# Shaping an antibody against a Gp49 family protein

How can a binder satisfy exposed aromatic rings, polar backbone groups and charged side chains all at once? This site on a Gp49 family protein from Pseudomonadota presents all three, across a strand and neighbouring helices. Covering a ring is generally favorable, but covering a polar group strips away water whose hydrogen bonds need replacing.

Target sequence: MLNDQAVEQEIQEKGLTAPRVTVDHIFSMMNRVSFFFSQPAGTTSTFCHAYLDQKFYLATGHSACVSPENFDAELGRTIAERNVREQVSKRLWELEGYRLYAQLNGEKPIT

Starting antibody Fv: VH: DVQLQESGPSLVKPSQTLSLTCSVTGDSVSRFYWSWIRKFPGNRLEYMGYVQFDGQTLYNPSLKSRISITRDTSKNQYYLDLNSVTTEDTATYYCANLNQFYWGQGTLVTVSA VL: DIVLTQSPATLSVTPGNSVSLSCRASQSVSYYLHWYQQKSHESPRLLIKYAYQRESGIPSRFSGSGSGTDFTLSINSVETEDFGMYFCQQGFLLMATFGGGTKLEIK

The two are predicted to dock like this:
Amino acid sequence: MLNDQAVEQEIQEKGLTAPRVTVDHIFSMMNRVSFFFSQPAGTTSTFCHAYLDQKFYLATGHSACVSPENFDAELGRTIAERNVREQVSKRLWELEGYRLYAQLNGEKPIT
Amino acid sequence: DVQLQESGPSLVKPSQTLSLTCSVTGDSVSRFYWSWIRKFPGNRLEYMGYVQFDGQTLYNPSLKSRISITRDTSKNQYYLDLNSVTTEDTATYYCANLNQFYWGQGTLVTVSA
Amino acid sequence: DIVLTQSPATLSVTPGNSVSLSCRASQSVSYYLHWYQQKSHESPRLLIKYAYQRESGIPSRFSGSGSGTDFTLSINSVETEDFGMYFCQQGFLLMATFGGGTKLEIK
């Protein structure tokens, strides 16, 4: 697995500094992410819904067990949270990548 | 310039409830996550739990039957209640927002007869 | 529960020398590992966030590295004001956990 810190160092060492979405930028956005949990009654499913600024939906993580006897509410929340964090990161990279592309290509604001 | 300030008693008797208040300025307790953390003699830090923007809470399992974290959005405060304390609950208690890396000043609470 | 193990427990150093402090997680926390300094009777002071990002106002002699389960805080040319306790904290999950700390003391 690539170390994001090592990748960033190599980028700087090679002088690849044209406009780009950086790891630091994505981490600063992670501070704006909040998580909402739900567990539908009668199921073993736990959902973790991630929002930017408590308003903009980003992703949903999920956990469940096949055997109801294996259900544990706290473990379910932990698994769903772990899963959503991976999805949030991917979603933020995609959204910010497009935002930068649009800026560099002079796209007009949506009215 | 977010500030968090703990207040409450510095001495609590065994079997009583330890109650602390965190007063928040510069941000709203209706946003993000608001935590309580304590530091024992011997420098061990323990995360106690949080209350979040929609009122949901998460508590350290070791404290689950004894801990309650609540908030009052009109006063912009959040609270710790720890029931049935023993001398092992003697610690410095901090309120914190770990998402923004804000910490209160800390308040020492001693549990003794 | 994610356990963070810091080593060594105590590190004696002569000012001017360099040191490295270790934090090891029982499971991956990606790069959501933060470093704090805490001096007697003070609140924790954030040094490094997200494994390697130095907080504003922190001297450049402090640096962080690692990801996943193994993390290092490095202090290049320790100064007398650097002595005190150092803690790591994982922010990968909402329920944070802390390492046991490393005491940095003058040799």
């Amino acid at each position: 697995m690539l170390n994001d810190q090592a990748v960033e160092q190599e980028i700087q060492e090679k002088g690849l500094t044209a406009p780009r979405v950086t790891v630091d930028h994505i981490f600063s956005m992670m501070n704006r992410v909040s998580f909402f949990f739900s567990q539908p009654a009668g199921t073993t499913s736990t959902f973790c819904h991630a929002y930017l600024d408590q308003k903009f939906y980003l992703a949903t993580g999920h956990s469940a067990c096949v055997s109801p006897e294996n259900f544990d509410a706290e473990l379910g929340r932990t698994i769903a949270e772990r899963n959503v964090r991976e999805q949030v990161s991917k979603r933020l990279w995609e959204l910010e990548g497009y935002r930068l592309y649009a800026q560099l290509n002079g796209e007009k604001p949506i009215t | 310039d977010v500030q968090l300030q703990e207040s409450g008693p510095s001495l609590v008797k065994p079997s009583q409830t330890l109650s602390l208040t965190c007063s928040v300025t510069g941000d709203s307790v209706s946003r993000f996550y608001w935590s309580w953390i304590r530091k024992f003699p011997g420098n061990r830090l323990e995360y106690m739990g949080y209350v979040q923007f929609d009122g949901q809470t998460l508590y350290n399992p070791s404290l689950k039957s004894r801990i309650s974290i609540t908030r009052d959005t009109s006063k912009n405060q959040y609270y710790l209640d720890l029931n049935s304390v023993t001398t092992e609950d003697t610690a410095t208690y901090y309120c914190a927002n770990l998402n923004q890396f804000y910490w209160g000043q800390g308040t020492l609470v001693t549990v003794s007869a | 529960d994610i356990v963070l193990t810091q080593s060594p427990a105590t590190l004696s150093v002569t000012p001017g020398n360099s040191v490295s402090l270790s934090c090891r997680a029982s499971q991956s926390v990606s790069y959501y590992l933060h470093w704090y300094q805490q001096k007697s009777h003070e609140s924790p002071r954030l040094l490094i966030k997200y494994a390697y990002q130095r907080e504003s106002g922190i001297p450049s002699r402090f640096s962080g590295s690692g990801s996943g389960t193994d993390f290092t805080l490095s202090i290049n040319s320790v100064e007398t004001e650097d002595f005190g306790m150092y803690f790591c904290q994982q922010g990968f999950l909402l329920m944070a956990t802390f390492g046991g700390g490393t005491k940095l003391e003058i040799k």

All structures and binding effects here come from computation rather than measurement. H: and L: mark the antibody's heavy and light chains, each numbered sequentially, and residue numbers without a prefix belong to the target. Each round alters the parent, the best design so far.

## H:Gln56 to Arg, L:Tyr31 to Trp, L:Phe92 to Tyr

H:Gln56 hydrogen-bonds to the Phe37 backbone, L:Tyr31 rests against Asp4 and Phe27, and L:Phe92 meets Arg82 while its backbone bonds to Arg85. How does this variant stack up against the parent on binding?

Prediction: Far behind it. No reliable bound arrangement emerges. All three side chains grow, so crowding is possible, but none can be singled out.

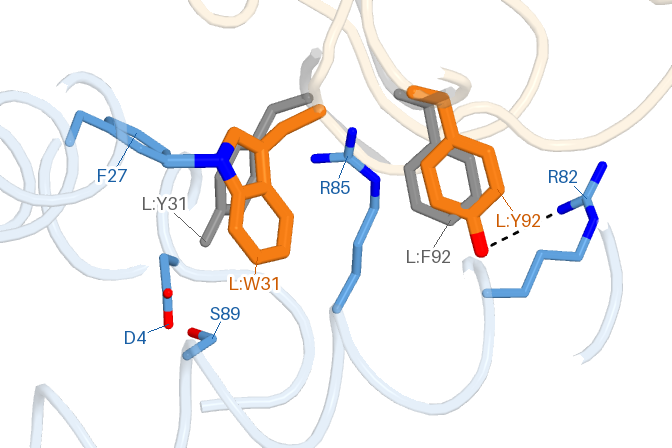
L:Tyr31 to Trp and L:Phe92 to Tyr near Asp4, Phe27, Arg82 and Arg85, with old side chains gray, new ones orange and target residues blue. The close-ups each come from a single predicted structure, whose polar contacts are dashed; the text counts only contacts that most of the models share.

## H:Phe32 to His, H:Phe53 to Tyr, L:Tyr32 to Ser

H:Phe32 grazes Asn31, Arg32 and Gln54. H:Phe53 covers Ser34, Phe35 and Gln54, and L:Tyr32 covers Phe27 and Met30. With only these substitutions, would binding remain the same?

Prediction: No, it would decrease. The antibody's placement becomes uncertain. Serine is too short to replace a ring against Phe27, which may contribute.

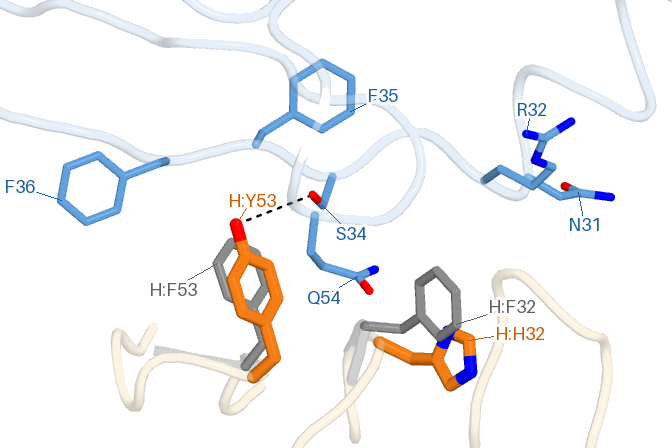
H:Phe53 to Tyr and H:Phe32 to His near Asn31, Ser34, Phe35 and Gln54.

## H:Asn99 to Asp, L:Tyr52 to Trp

H:Asn99 just reaches Asn31, while L:Tyr52 lies against Gln5 and Phe27 and hydrogen-bonds to Asp24. True or false: this pair would cost some binding.

Prediction: True, binding is lost. Without a dependable model of the complex, both the added charge and the bulkier ring, which lacks tyrosine's hydroxyl, remain suspects.

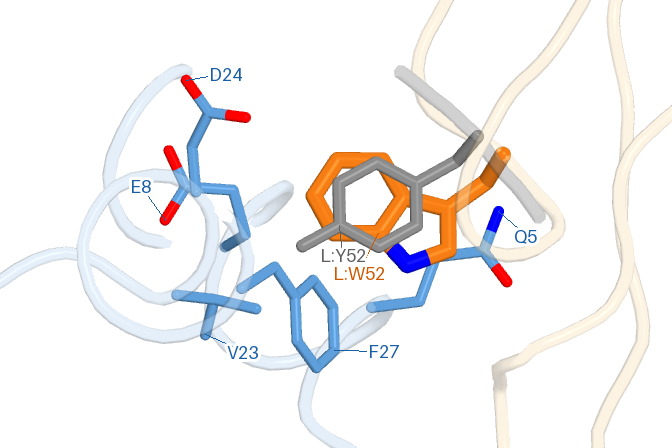
L:Tyr52 to Trp near Gln5, Asp24 and Phe27.

## L:Gly91 to Leu

L:Gly91, in the third light-chain loop, brushes Arg85. Is leucine here beneficial, detrimental or neutral?

Prediction: Neutral, so the parent stays. Leucine also only brushes Arg85, suggesting that there is room for a side chain but little for it to grip.

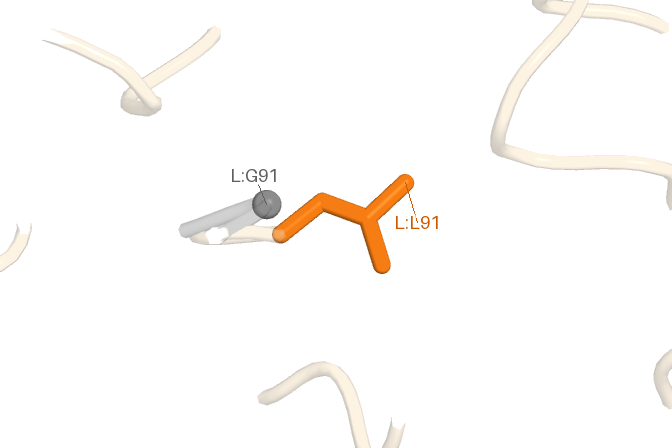
L:Gly91 to Leu, with no target residue close enough to be drawn.

## L:Tyr52 to Val, L:Leu93 to Arg, L:Leu94 to Thr

L:Tyr52 contacts Gln5, Asp24 and Phe27, and L:Leu93 meets Thr78 and Glu81. L:Leu94 nestles against Phe35, Phe37 and Glu81, also bonding to Glu81 through its backbone. What happens to binding?

Prediction: It likely falls sharply. No trustworthy arrangement is found. Losing nonpolar cover over the target's phenylalanines is one plausible cause, though the three effects cannot be separated.

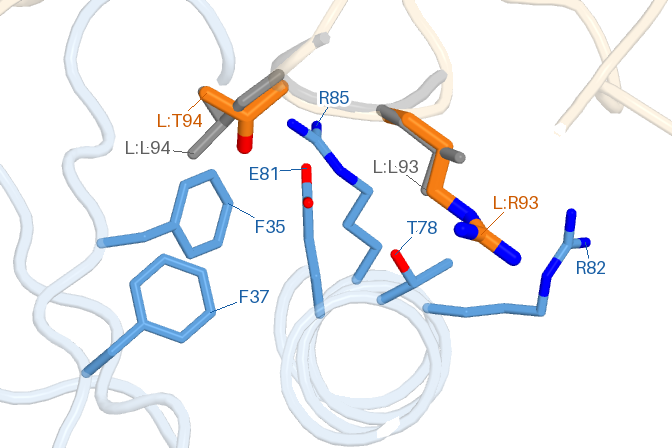
L:Leu94 to Thr and L:Leu93 to Arg, laid onto the parent's pose, near Phe35, Phe37, Thr78 and Glu81.

## H:Arg31 to Tyr, H:Gln52 to Ala, L:Tyr31 to Glu

H:Arg31 leans on Gln54, H:Gln52 hydrogen-bonds to the Phe35 backbone, and L:Tyr31 touches Asp4 and Phe27. Is binding afterwards up, down or flat?

Prediction: Flat, and the parent is kept. H:Tyr31 still meets Gln54, while H:Ala52 loses contact. L:Glu31 keeps both neighbours and bonds to the Asp4 backbone, but brings two negative charges together. Elsewhere, H:Phe32 gains contacts and L:Tyr52 loses its bond to Asp24, so gains and losses may cancel.

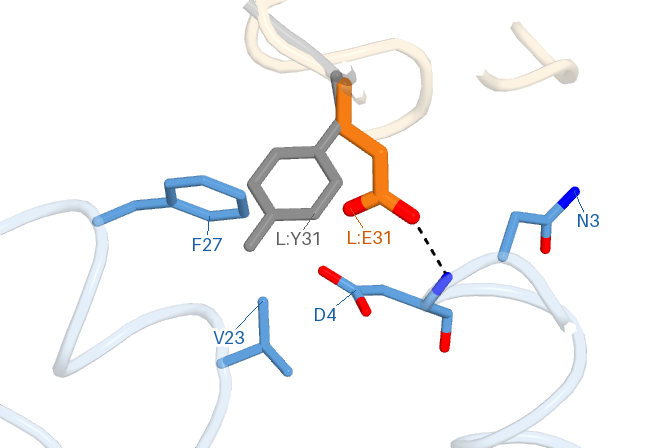
L:Tyr31 to Glu near Asp4 and Phe27.

## H:Ser30 to Thr, H:Asp54 to Asn, H:Asn99 to Gln

The H:Ser30 backbone bonds to Gln54, H:Asp54 sits against Phe36, and H:Asn99 skims Asn31. How does this variant compare with the parent on binding?

Prediction: Ahead of it, and all three substitutions carry forward. H:Thr30 keeps the bond and H:Asn54 eases away from Phe36, while H:Gln99 hydrogen-bonds to the backbones of Met30, Asn31 and Val33. Glutamine's extra methylene probably brings its amide within reach, although its share of the gain is not isolated. The improvement comes despite a lost salt bridge between H:Lys64 and Glu74.

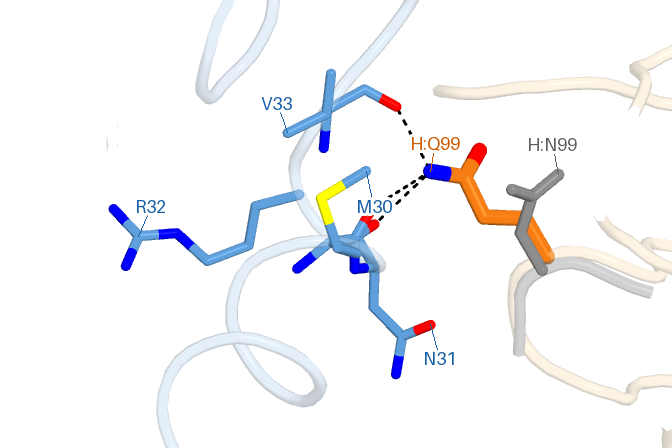
H:Asn99 to Gln near Met30, Asn31 and Val33.

## H:Phe32 to Leu, L:Tyr50 to Lys, L:Leu93 to Tyr

H:Phe32 now touches Arg32, and its backbone bonds to Gln54. L:Tyr50 covers Phe27 and bonds to Asn31, while L:Leu93 meets Glu81. If these were the only differences, would binding hold steady?

Prediction: No, it would drop steeply. H:Leu32 and L:Lys50 preserve the local hydrogen bonds, and L:Tyr93 spreads across Thr78, Glu81 and Arg82. However, H:Gln99 loses its bonds to Met30 and Asn31, and H:Thr30 its bond to Gln54. Side chains that fit locally may be unsettling the wider interface.

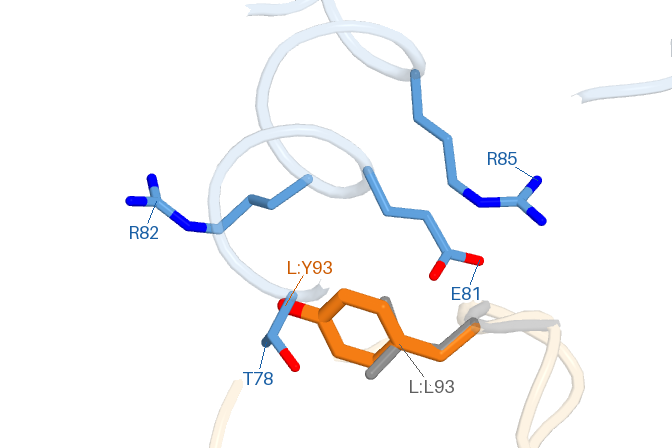
L:Leu93 to Tyr near Thr78, Glu81 and Arg82.

## L:Ser28 to Trp

L:Ser28, in the first light-chain loop, bonds to Arg82 through its backbone. True or false: tryptophan would cost some binding.

Prediction: False; binding is retained, and the parent stays. The backbone bond survives, as it needs no particular side chain. The new ring reaches Met1, but touching this potentially mobile chain end seems to add little.

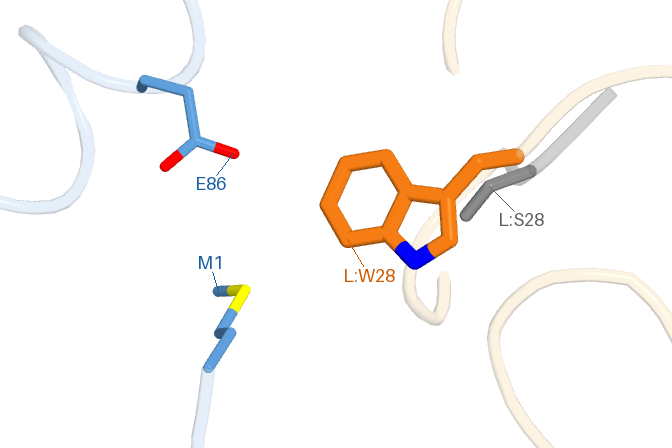
L:Ser28 to Trp near Met1 and Glu86.

## H:Asn54 to Tyr, L:Tyr32 to Ser

H:Asn54 lightly contacts Phe36, whereas L:Tyr32 presses against Phe27 and Met30. Which label fits this pair: beneficial, detrimental or neutral?

Prediction: Strongly detrimental. H:Tyr54 settles against Phe36, but L:Ser32 has no lasting contact, and H:Gln52 loses its bond to Phe35. Both variants containing L:Ser32 fare poorly, which suggests that the ring matters, though neither tests it alone.

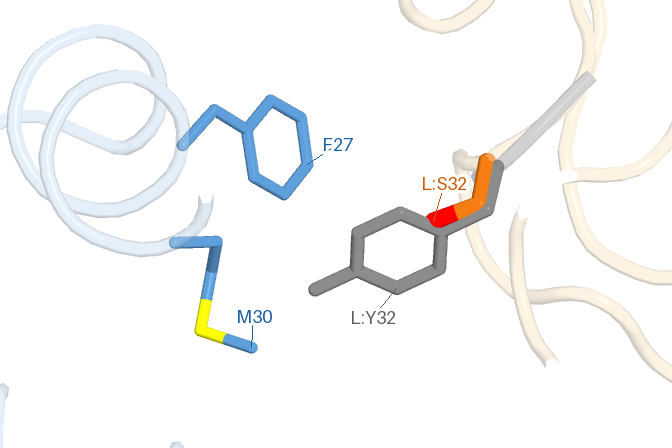
L:Tyr32 to Ser near Phe27 and Met30.

## H:Gln99 to Glu, L:Tyr31 to Gly, L:Tyr50 to Asn

H:Gln99 bonds to the backbones of Met30, Asn31 and Val33. Both tyrosines touch Phe27, with L:Tyr31 also bonding to the Asp4 backbone and L:Tyr50 to Asn31. What becomes of binding?

Prediction: It likely goes down. All these hydrogen bonds disappear, and although L:Asn50 still meets Phe27, L:Gly31 hardly does. Charged glutamate cannot donate hydrogen bonds to backbone carbonyls as glutamine can, which probably compounds the removal of two rings.

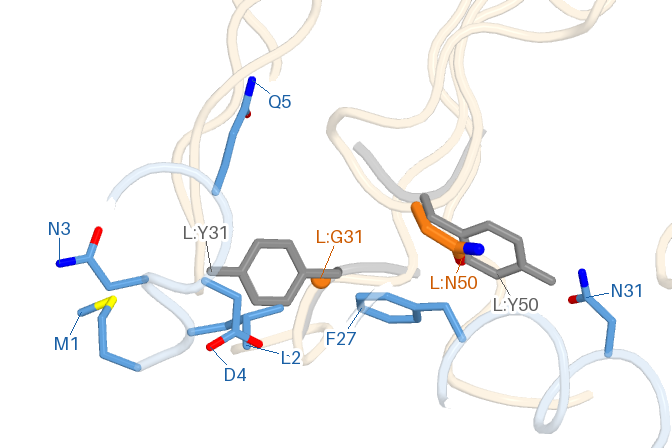
L:Tyr31 to Gly and L:Tyr50 to Asn near Asp4, Phe27 and Asn31.

## L:Phe92 to Tyr

L:Phe92 lies against Arg82 and Arg85, its backbone bonding to the latter. With a hydroxyl added, is binding up, down or flat?

Prediction: Flat, so phenylalanine stays. Tyrosine makes the same contacts, its hydroxyl apparently finding no partner. This hints that the first round's loss involves the other two substitutions.

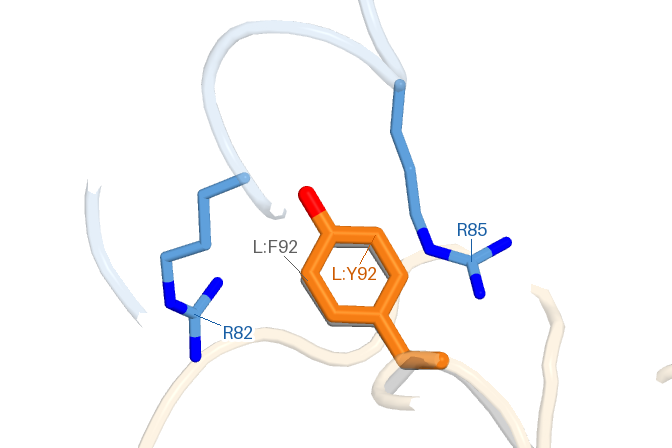
L:Phe92 to Tyr near Arg82 and Arg85.

## H:Phe53 to Pro

H:Phe53, in the second heavy-chain loop, now spans Ser34, Phe36 and Gln54. Where does the proline variant stand relative to the parent on binding?

Prediction: Behind it. Proline keeps only Gln54, and H:Phe32 loses its backbone bond to that residue. The large aromatic ring probably supplies cover over the strand that proline cannot, and proline may also constrain the loop.

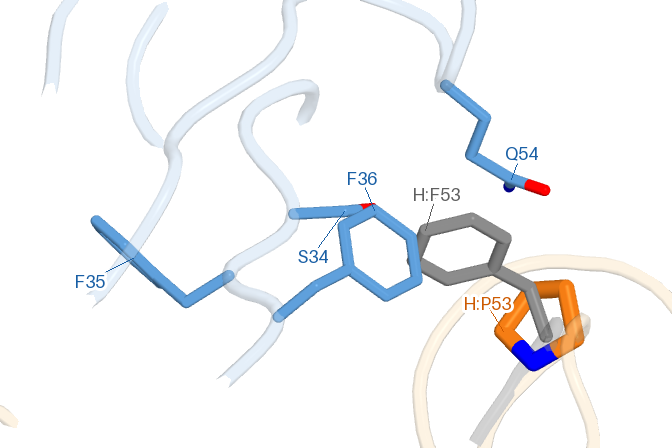
H:Phe53 to Pro near Ser34, Phe36 and Gln54.

## H:Tyr33 to Phe, H:Gln52 to Trp

Both original residues hydrogen-bond to the Phe35 backbone. H:Tyr33 also touches Ser34, and H:Gln52 touches Phe36. With just this pair changed, would binding remain the same?

Prediction: No, it would decrease greatly. The complex cannot be modelled with confidence. Since an earlier variant tolerates H:Ala52, tryptophan's bulk is a likelier problem than the missing glutamine bond, though this pair does not isolate it.

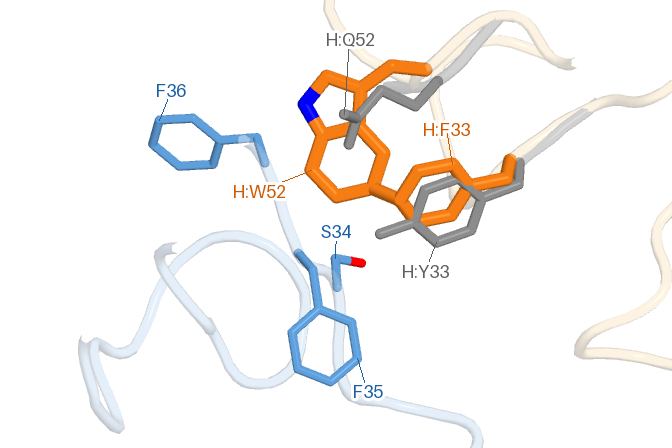
H:Gln52 to Trp and H:Tyr33 to Phe, laid onto the parent's pose, near Ser34, Phe35 and Phe36.

## H:Phe101 to Tyr

H:Phe101, in the third heavy-chain loop, makes no persistent contact with the target. True or false: tyrosine would sacrifice some binding.

Prediction: False; it gains binding and becomes the parent. H:Tyr101 only grazes Asn31, while H:Thr30 and H:Phe32 lose their bonds to Gln54, and H:Gln99 its bond to Met30. A hydroxyl may suit these polar surroundings, but the contacts do not explain the gain.

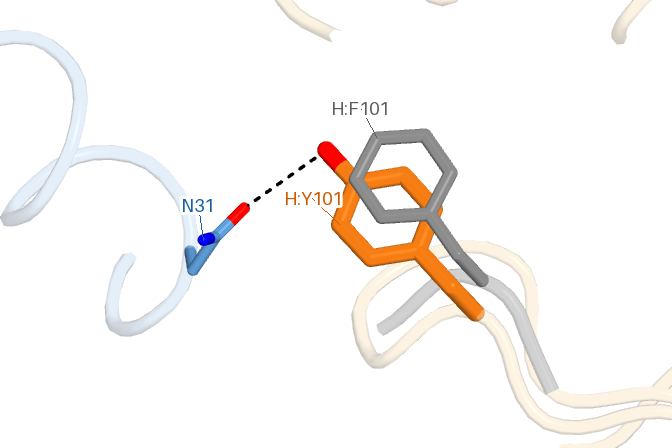
H:Phe101 to Tyr near Asn31.

## L:Tyr31 to Leu, L:Tyr50 to Ala, L:Tyr52 to Phe

All three tyrosines gather around Phe27. L:Tyr31 also meets Asp4, L:Tyr50 bonds to Asn31, and L:Tyr52 touches Gln5 and bonds to Asp24. Would you call this set beneficial, detrimental or neutral?

Prediction: Detrimental. L:Leu31 merely brushes Asp4 and Val23, L:Phe52 lies against Asp4 and Gln5, and of the three only L:Ala50 stays on Phe27. Both hydrogen bonds vanish. Nonpolar character alone seems a poor replacement for a ring bearing a hydroxyl.

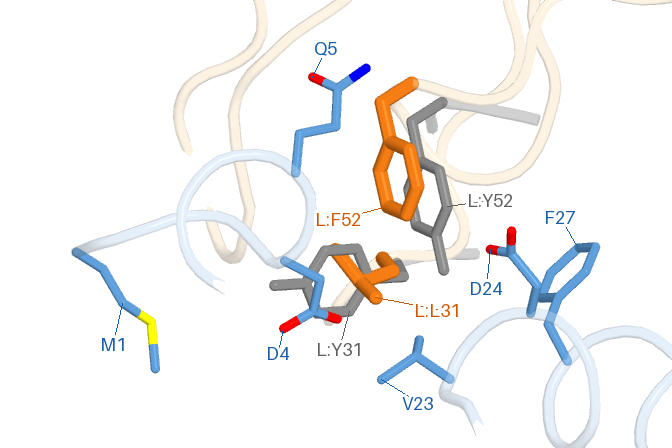
L:Tyr52 to Phe and L:Tyr31 to Leu near Asp4, Gln5, Asp24 and Phe27.

## H:Phe32 to Gly

In this parent, H:Phe32 makes only glancing contact with Asn31 and Gln54. What happens to binding without its side chain?

Prediction: It likely goes down. The glycine backbone bonds to Gln54, but H:Gln99 loses its bond to Asn31. The ring may help position neighbouring loops, consistent with the losses in variants carrying histidine or leucine here.

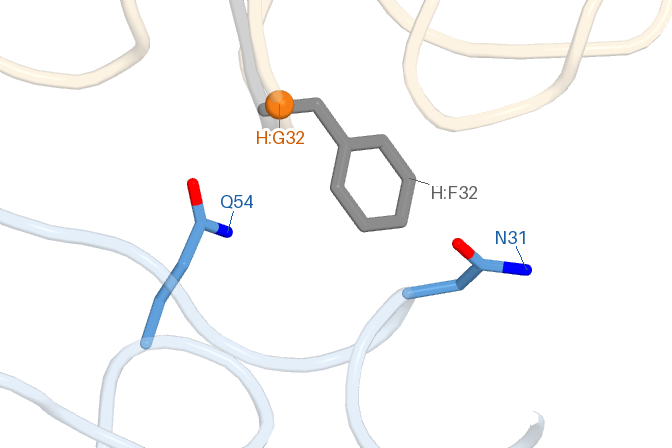
H:Phe32 to Gly near Asn31 and Gln54.

## H:Tyr33 to Met, L:Leu93 to Val

H:Tyr33 touches Ser34 and bonds to the Phe35 backbone, while L:Leu93 rests on Glu81. Up, down or flat: where does binding go?

Prediction: Up, and both substitutions are kept. H:Met33 has no lasting target contact, and L:Val93 still meets Glu81. Elsewhere, H:Asn54 and H:Gln56 close onto Phe36 and H:Tyr101 onto Asn31, though some packing against Glu74 and Arg85 is lost. Smaller side chains may let their neighbours settle closer, but neither can take sole credit.

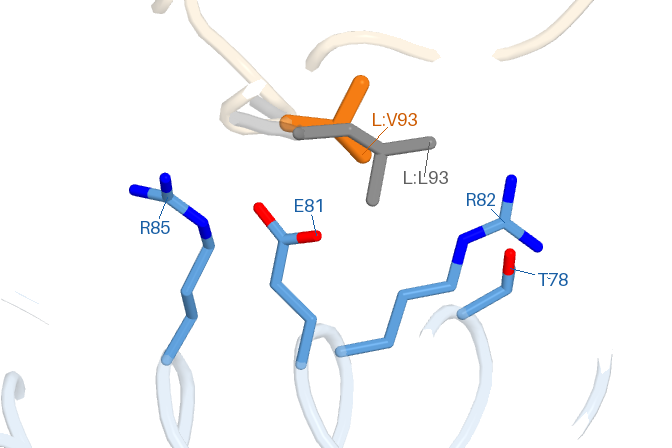
L:Leu93 to Val near Thr78, Glu81 and Arg82.

## What this target wants from a binder

This last variant is the best overall, with a confidently modelled interface and far better predicted binding than the start. It carries H:Ser30 to Thr, H:Tyr33 to Met, H:Asp54 to Asn, H:Asn99 to Gln, H:Phe101 to Tyr and L:Leu93 to Val.

Final sequence: VH: DVQLQESGPSLVKPSQTLSLTCSVTGDSVTRFMWSWIRKFPGNRLEYMGYVQFNGQTLYNPSLKSRISITRDTSKNQYYLDLNSVTTEDTATYYCANLQQYYWGQGTLVTVSA VL: DIVLTQSPATLSVTPGNSVSLSCRASQSVSYYLHWYQQKSHESPRLLIKYAYQRESGIPSRFSGSGSGTDFTLSINSVETEDFGMYFCQQGFVLMATFGGGTKLEIK

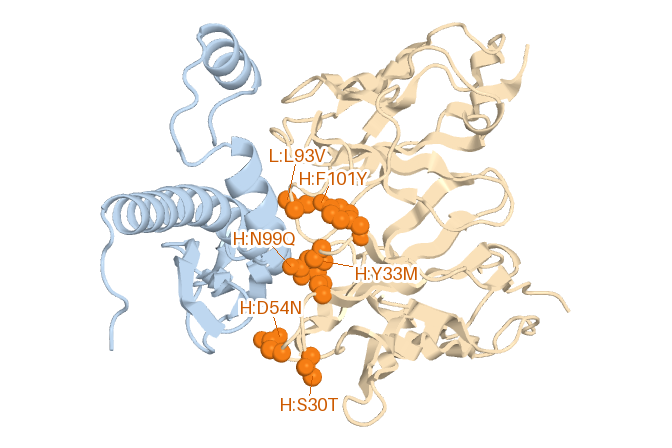
The whole final complex, with the target pale blue, the binder pale orange and side chains that differ from the start as orange spheres.

The predictions favor aromatic cover around Phe27 from L:Tyr31, L:Tyr32, L:Tyr50 and L:Tyr52, the last two also hydrogen-bonding to Asn31 and Asp24. Along the strand, they favor the ring of H:Phe53 against Phe36 and nonpolar L:Leu94 against Phe35 and Phe37.

For the exposed backbone from Asn31 to Phe37, they favor neutral amides with enough reach: H:Gln99 and H:Gln100 at one end, H:Gln52 and H:Gln56 further along. They also prefer H:Tyr101 beside Asn31, a supporting ring at H:Phe32 and, as a pair, the smaller H:Met33 and L:Val93.

The predictions argue against removing the rings of H:Phe32 or H:Phe53. Less certainly, because the evidence comes from combined substitutions, they discourage stripping the tyrosine cluster, placing an acid at H:Gln99 or adding bulk at H:Gln52. Larger side chains at L:Ser28 or L:Gly91 bring no predicted benefit.